# Mutating a minibinder against ferrous iron transport protein A

The surface that the binder covers on ferrous iron transport protein A, from Anaerolineales, centers on the exposed edge of a β-strand. A helical patch of hydrophobic side chains and an arginine lies to one side, and further strands and loops to the other. The 87-residue binder meets this surface with two strands, a loop and its second helix.

Target sequence: MNDELNISLKPQTESAGPAMPLSMVNRGEAVIVRQVNGCKTVRQRLIDLGLNPGAQIHVLKNEPSGPMILAVKGDGRLALGRGMTHHILVTAVSQ

Starting binder: SLEEVIERFIEKVKKGKIIIDEAGFIYIKFEGDHYAFFVDEKNLEKLLKEYLNALREYMKERGMSDEEFAKRLAKLIDELVEERRKQ

The two are predicted to dock like this:
């Protein structure tokens, strides 16, 4: 009964922990996009710009009084107001 | 001044001289990166001020002075206005 060798090796995932709003992610952290909520037109544009489920993104700027600036695929950047980032769910990357 | 250039950017957007796409995004290329700024009509000026100041601070951390940022932003404004005129 030592199948725990694989279990004790821990699941190998790119993300860890429960999903959280993107607005809670600190500067310098990378996260995995889980869900983008919002009106259909904006949601689809965000997905097209690189916020698709499963995408890894990086928070470049997150000031308490300012917007978030995200690094998305390639050389893409997104600037989103804090109200929008409440509606984007992400999980932490265990790296 | 930097404040004057930021207000000029906002003025051009408000006057329709800089493109906003159908989903509410303004696209710029700045220092080799492509940015998409999400705006809405109700908060347009507030969001643009916040975005440009955040970009300024991000560039300052990467070694760009406020004076150099203002110069490059002014050039970007001219390019975006010309892009709109060609539409």
């Amino acid at each position: 009964m030592n199948d725990e060798l694989n279990i004790s090796l821990k699941p190998q995932t790119e993300s860890a922990g429960p999903a959280m709003p993107l607005s809670m992610v600190n500067r310098g952290e990378a996260v995995i996009v889980r869900q983008v909520n919002g009106c259909k037109t904006v949601r689809q544009r965000l997905i097209d710009l690189g916020l698709n489920p499963g995408a890894q993104i990086h928070v470049l700027k997150n000031e308490p009084s300012g917007p978030m600036i995200l690094a998305v695929k390639g050389d893409g950047r997104l600037a989103l107001g804090r109200g929008m980032t409440h509606h984007i769910l992400v999980t932490a990357v265990s790296q | 001044s930097l404040e004057e250039v930021i207000e000029r950017f906002i003025e051009k957007v408000k006057k329709g001289k800089i493109i906003i796409d159908e989903a509410g995004f303004i696209y710029i290329k700045f220092e080799g990166d492509h940015y998409a700024f999400f705006v809405d009509e109700k908060n347009l000026e507030k969001l643009l001020k916040e975005y440009l100041n955040a970009l300024r601070e991000y560039m300052k951390e990467r070694g760009m002075s406020d004076e150099e940022f203002a110069k490059r932003l002014a050039k970007l404004i001219d390019e975006l206005v010309e892009e709109r005129r060609k539409q």

All structures and effects here come from computation and interface scoring, with no experiment behind them. Each variant is built on, and compared with, the best design so far, called the template.

## 1. A36->V

Binder A36, in the second strand, touches target L49 and forms backbone hydrogen bonds with target R77 and A79. The variant is far inferior by the score, so alanine stays.

Valine reaches target L78 as well as L49, but the backbone bond to R77 disappears, as does the one from binder H34 to target D75. The branched side chain probably pries the paired strands apart.

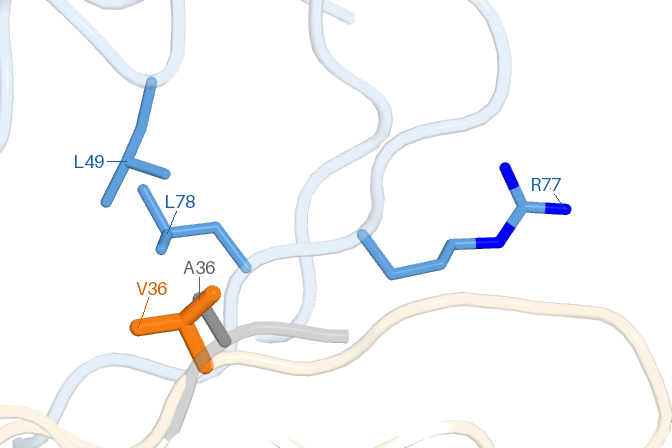
A36->V beside target L49, R77 and L78, with the old side chain in gray, the new one in orange and target residues in blue. Throughout, dashed lines are the polar contacts of just the one model drawn; some don't hold up in repeat predictions, and the text doesn't count them.

## 2. D33->E and A54->M

Binder D33, in the second strand, lies against target R77 and forms a salt bridge with it, while A54, in the second helix, touches target P67. By the score the pair is far superior, and it becomes the template.

E33 keeps both interactions with R77. M54 spreads across target K61, N62, E63, P67, M68 and I69. The broader contact is a plausible cause, although the longer acid may also contribute, and neither mutation is tested alone.

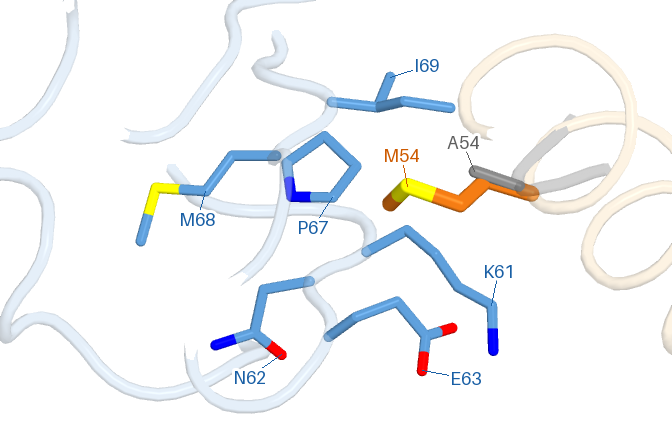
A54->M with target K61, N62, E63, P67, M68 and I69.

## 3. E22->D

In the binder's loop, E22 makes a salt bridge with target R45. Shortening it leaves the score essentially level, and the template is unchanged.

Aspartate makes the same bridge, suggesting that the loop and the flexible arginine can accommodate either length.

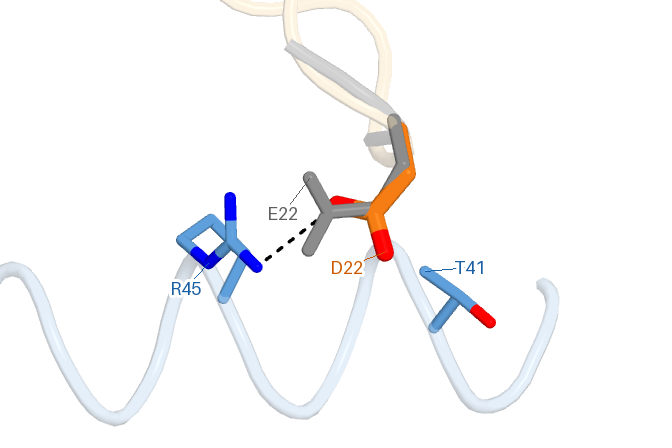
E22->D near target T41 and R45.

## 4. F37->H

Binder F37 rests against target A79 from the second strand. Histidine proves far inferior by the score and is dropped.

The complex can no longer be modelled with confidence, so there are no new contacts to interpret. A smaller, polar ring may be a poor substitute at this nonpolar spot.

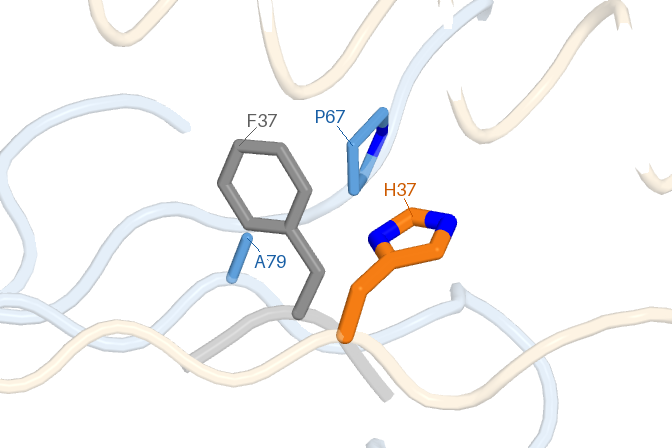
F37->H with target P67 and A79.

## 5. E61->T

From the second helix, binder E61 forms salt bridges with target R27 and K61. The score rates this variant far inferior, so glutamate remains.

Threonine makes no consistent contact with the target. Short and uncharged, it cannot pair with either basic residue, which likely explains the loss.

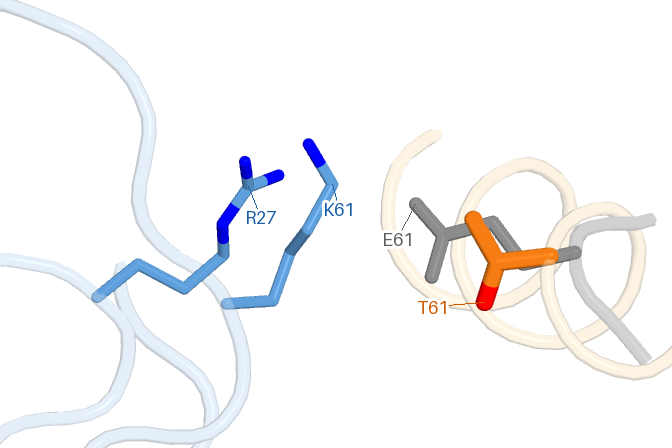
Binder E61->T with target R27 and K61.

## 6. F37->I

This mutation swaps the binder ring lying against target A79 for a branched aliphatic side chain. The result is far inferior by the score, and F37 is kept.

Isoleucine still touches A79, but neighboring binder F38 loses its contact with target L80. Hydrophobicity alone seems insufficient; the flat ring may help seat this stretch of strand.

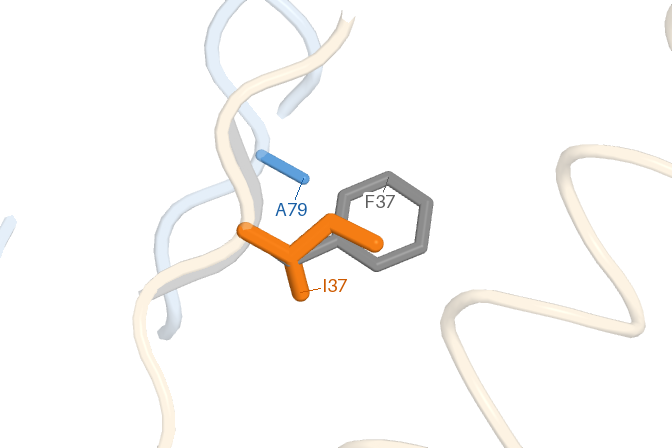
F37->I beside target A79.

## 7. H34->Q, Y35->L and Y58->W

In the binder's second strand, H34 makes a backbone hydrogen bond with target R77, and Y35 leans on the same arginine. Y58, in the second helix, touches target L60. Together the mutations are far inferior by the score, and none is retained.

Q34 and L35 preserve their R77 contacts, W58 reaches target L60, K61 and I69, and binder A23 gains target T41. However, binder E33 no longer lies against R77. A disturbed fit around that arginine could outweigh the gains, but no single mutation can be blamed.

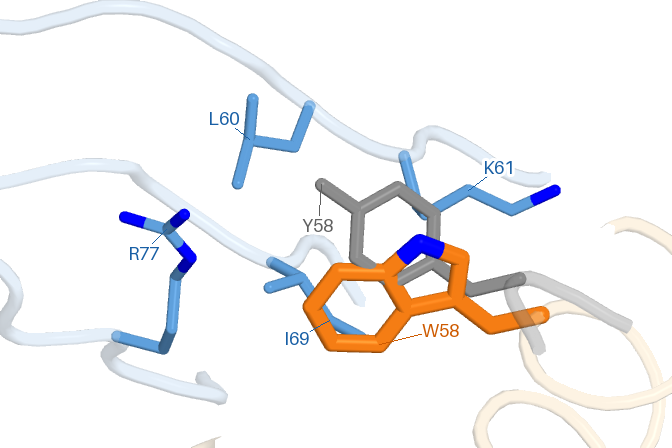
Y58->W with target L60, K61, I69 and R77.

## 8. E22->L, M54->D and I77->V

Binder E22 pairs with target R45, and M54 covers the target patch that includes E63, P67 and I69. Binder I77, in the third helix, has no regular target contact. The score puts the combination far below the template, which stands.

No reliable binding arrangement emerges. Placing aspartate among nonpolar side chains and near target E63 is one likely problem, though the three effects cannot be separated.

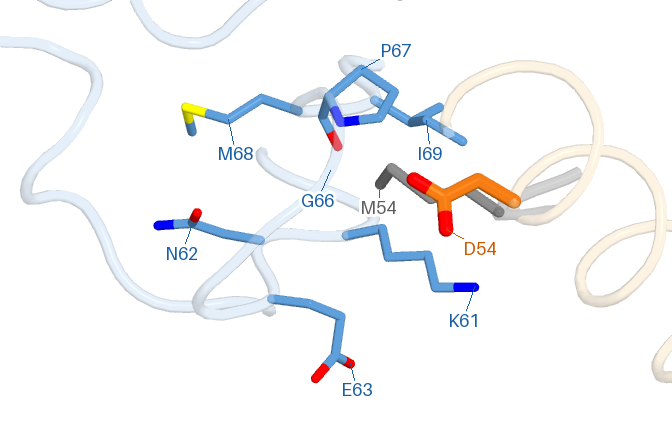
M54->D with target K61, N62, E63, G66, P67, M68 and I69.

## 9. F25->Q

Binder F25, in the first strand, nestles among target R45, L46, L49 and L78. With glutamine the design is far inferior by the score, so phenylalanine stays.

The model cannot place this binder confidently. Three leucines and the aliphatic stem of an arginine form a greasy site, where an amide would probably give up water without finding enough hydrogen-bond partners.

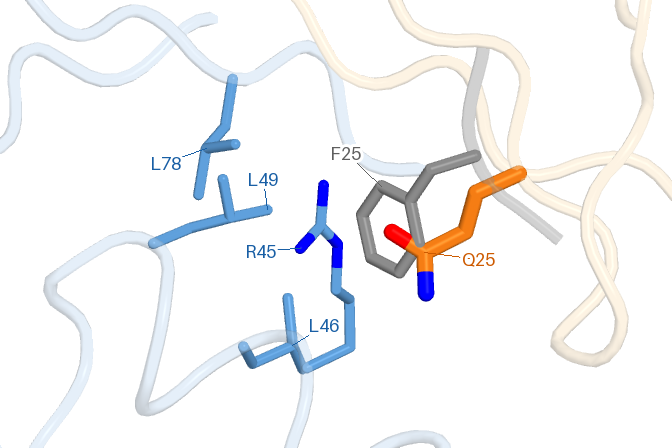
F25->Q with target R45, L46, L49 and L78.

## 10. E22->F

Here an aromatic ring replaces the binder loop acid that pairs with target R45. The variant is neither superior nor inferior by the score, and the template keeps E22.

Phenylalanine gives up the salt bridge and touches target T41. Either the new contact compensates or the bridge matters little, perhaps because binder D21 also pairs with R45.

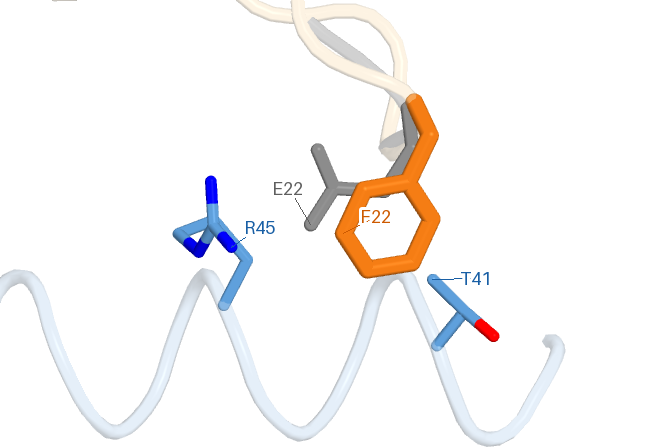
E22->F near target T41 and R45.

## 11. Y51->P

Binder Y51 extends from the second helix to target P67, A79 and L80, and hydrogen-bonds to the backbone of target G81. Proline is inferior by the score and is not adopted.

Of those partners, only P67 remains. Binder A23 gains target T41, but F25 loses target L78 and F38 loses target L80. Removing the ring and hydroxyl probably loosens the central interface, and proline may also strain the helix.

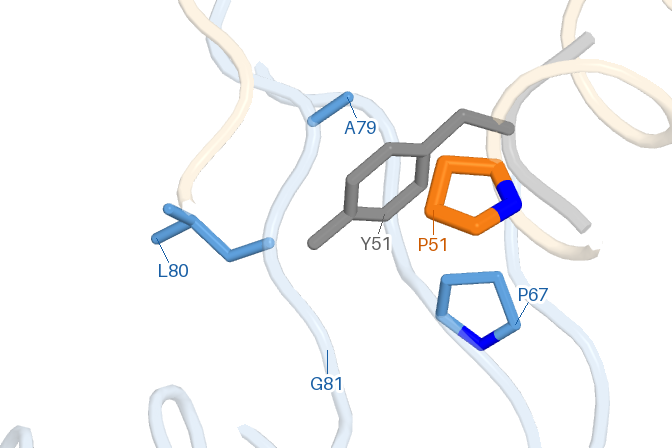
Y51->P with target P67, A79, L80 and G81.

## 12. H34->S and M54->A

Binder H34 bonds through its backbone to target R77, while M54 spans target K61 to E63 and P67 to I69. By the score this variant is far inferior, leaving the template as it is.

Serine keeps the backbone bond, and alanine only grazes target K61, P67 and I69. The reduced coverage may cost something, but so may the loss of histidine, which is also replaced in variant 7.

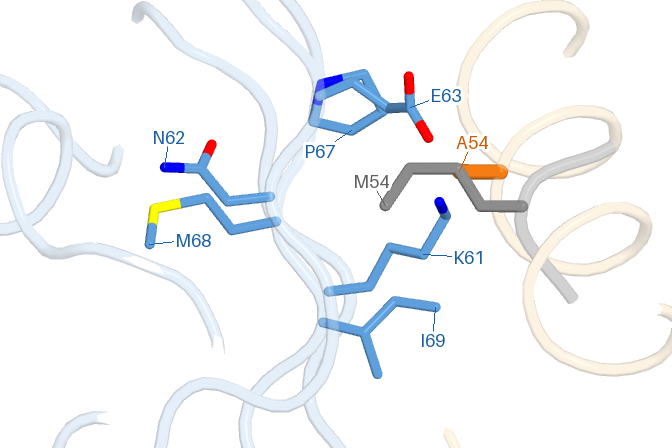
M54->A with target K61, N62, E63, P67, M68 and I69.

## 13. D21->E and G32->Q

Both positions lie in binder loops: D21 forms a salt bridge with target R45, and G32 just brushes target D75. The double mutation is inferior by the score and is set aside.

E21 keeps its bridge and Q32 remains marginal, while binder E22 loses its own bridge to R45. Since variant 10 tolerates that loss, the contacts do not fully explain the result. Replacing glycine might strain its loop.

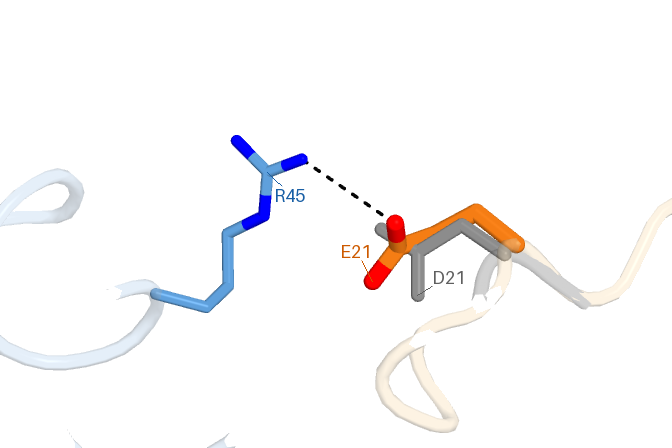
D21->E beside target R45.

## 14. E22->D, Y35->W and M54->A

Binder E22 pairs with target R45, Y35 lies along target R77, and M54 covers the patch around target P67 and I69. This combination is superior by the score, and all three mutations enter the template.

D22 keeps the salt bridge, W35 touches target I69 as well as R77, and A54 contacts target K61 and I69. Elsewhere, binder A23 gains target T41 and binder Y27 gains target L49. Binder Y58 trades its contact with target L60 for a hydrogen bond to R77, and binder E61 loses its bridge to target K61.

E22->D alone is neutral, and M54->A also appears in a far inferior variant, so tryptophan is a reasonable suspect, though it is not isolated. Its larger ring may take over some of methionine's coverage of I69.

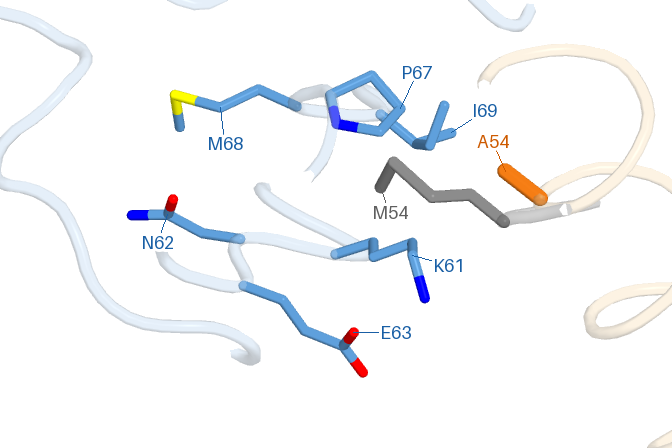
M54->A with target K61, N62, E63, P67, M68 and I69.

## 15. D22->Q, F25->W and Y51->E

Binder D22 pairs with target R45, F25 occupies the target's leucine patch, and Y51 contacts target P67, A79, L80 and the G81 backbone. The score ranks the variant far inferior, and it is discarded.

Its position on the target is too uncertain to yield contacts. Tryptophan may crowd the leucines, and glutamate puts a charge on a largely nonpolar surface. Position 22 has tolerated losing its charge before, making glutamine a less likely cause.

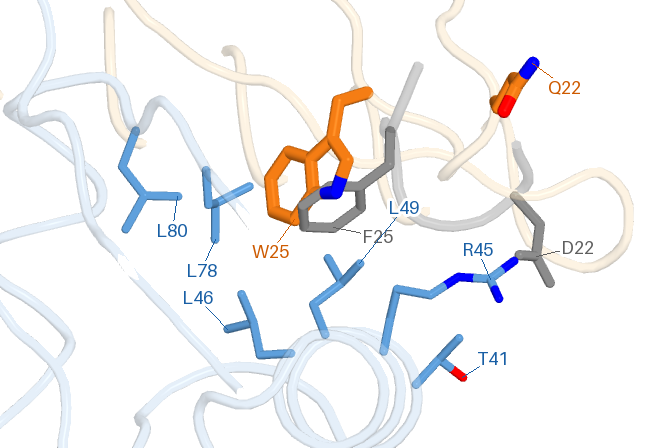
F25->W and D22->Q with target T41, R45, L46, L49, L78 and L80.

## 16. F38->Y

In the second strand, binder F38 touches target V42, L80 and M84 and makes a backbone hydrogen bond with target A79. Tyrosine is comparable by the score, so the template retains phenylalanine.

All these contacts persist. The added hydroxyl apparently finds room without contributing a new interaction.

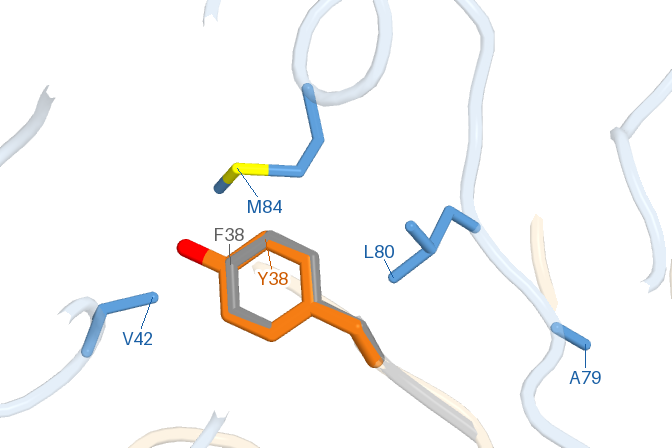
F38->Y with target V42, A79, L80 and M84.

## 17. K29->R

Binder K29 sits in the first strand with no persistent target contact. The score shows no appreciable change, and lysine stays.

Arginine does not engage the target either, so this exchange of like charges probably leaves the interface undisturbed.

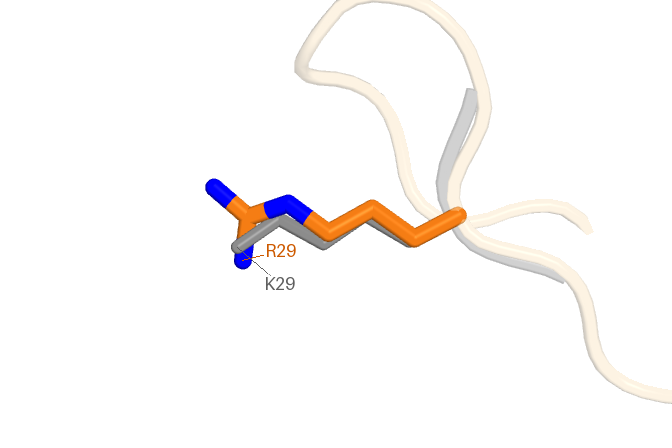
K29->R, with no target residue close enough to be drawn.

## 18. F37->Y

This mutation adds a hydroxyl to the binder ring that contacts target A79. By the score it is far inferior, and the template is unchanged.

Tyrosine maintains the A79 contact, but binder F38 loses target L80, as it does with isoleucine at 37. Taken with the histidine result, this suggests a close fit that depends on both shape and nonpolar character.

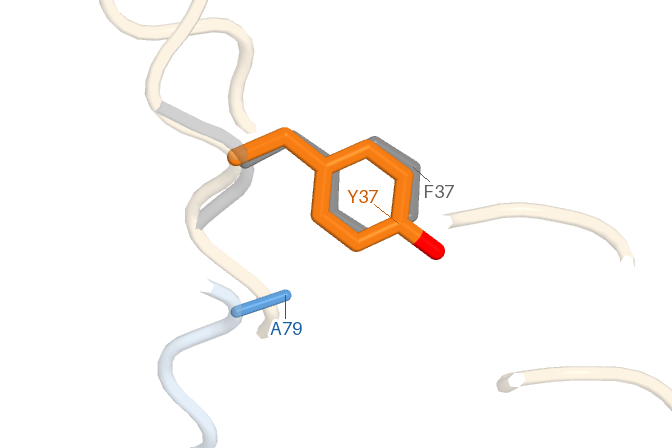
F37->Y beside target A79.

## 19. Y58->L

In the current template, binder Y58 hydrogen-bonds to target R77 from the second helix. Leucine is superior by the score and is carried forward.

The hydrogen bond goes, while L58 and neighboring binder E57 both gain close contact with target K61. A smaller, helix-favoring residue may let the helix settle against the lysine's aliphatic stem.

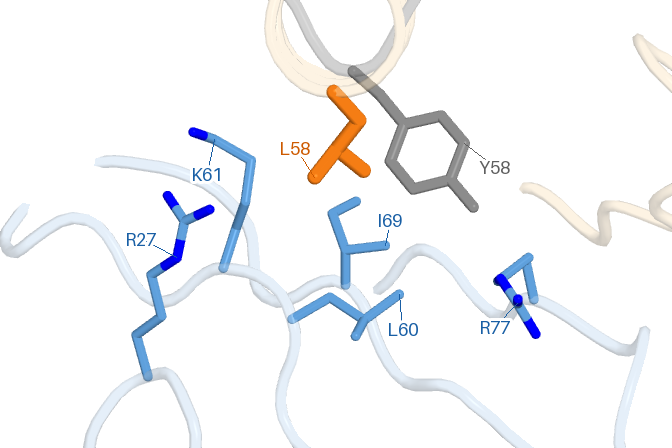
Y58->L with target R27, L60, K61, I69 and R77.

## The resulting design

Variant 19 is the best overall: SLEEVIERFIEKVKKGKIIIDDAGFIYIKFEGEHWAFFVDEKNLEKLLKEYLNALRELMKERGMSDEEFAKRLAKLIDELVEERRKQ

It differs from the start by E22->D, D33->E, Y35->W and Y58->L, with position 54 back at alanine. It is far superior to the starting binder by the score, and its interface is predicted with confidence.

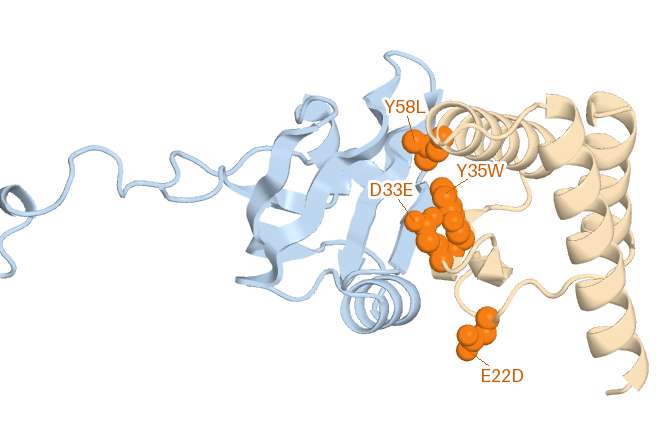
The final complex, with the target in pale blue, the binder in pale orange and side chains that differ from the start as orange spheres.

## What the predictions favor

The predictions favor a binder strand paired closely with the target backbone at D75, R77 and A79. Along it, they favor small alanine at binder 36, phenylalanine at 37, and phenylalanine or tyrosine at 38 against target V42, L80 and M84. Binder E33, H34 and W35 surround target R77, although their support comes only from combined mutations.

On either side of that strand, binder F25 suits the target's leucine patch, and Y51 supplies both a ring for target P67, A79 and L80 and a hydrogen bond to the G81 backbone. In the second helix, the models favor leucine at 58 against target K61 and glutamate at 61 for target R27. Position 54 accepts methionine or alanine, apparently depending on its neighbors. Loop acids pair with target R45, but position 22 is permissive.

The predictions argue against branching at binder 36, any of the tested replacements at 37, a polar side chain at 25, proline at 51 and removing the charge at 61. More tentatively, they discourage replacing H34 or placing acids at 51 and 54. Added contacts appear useful only when the strand pairing and the aromatic fit around it survive.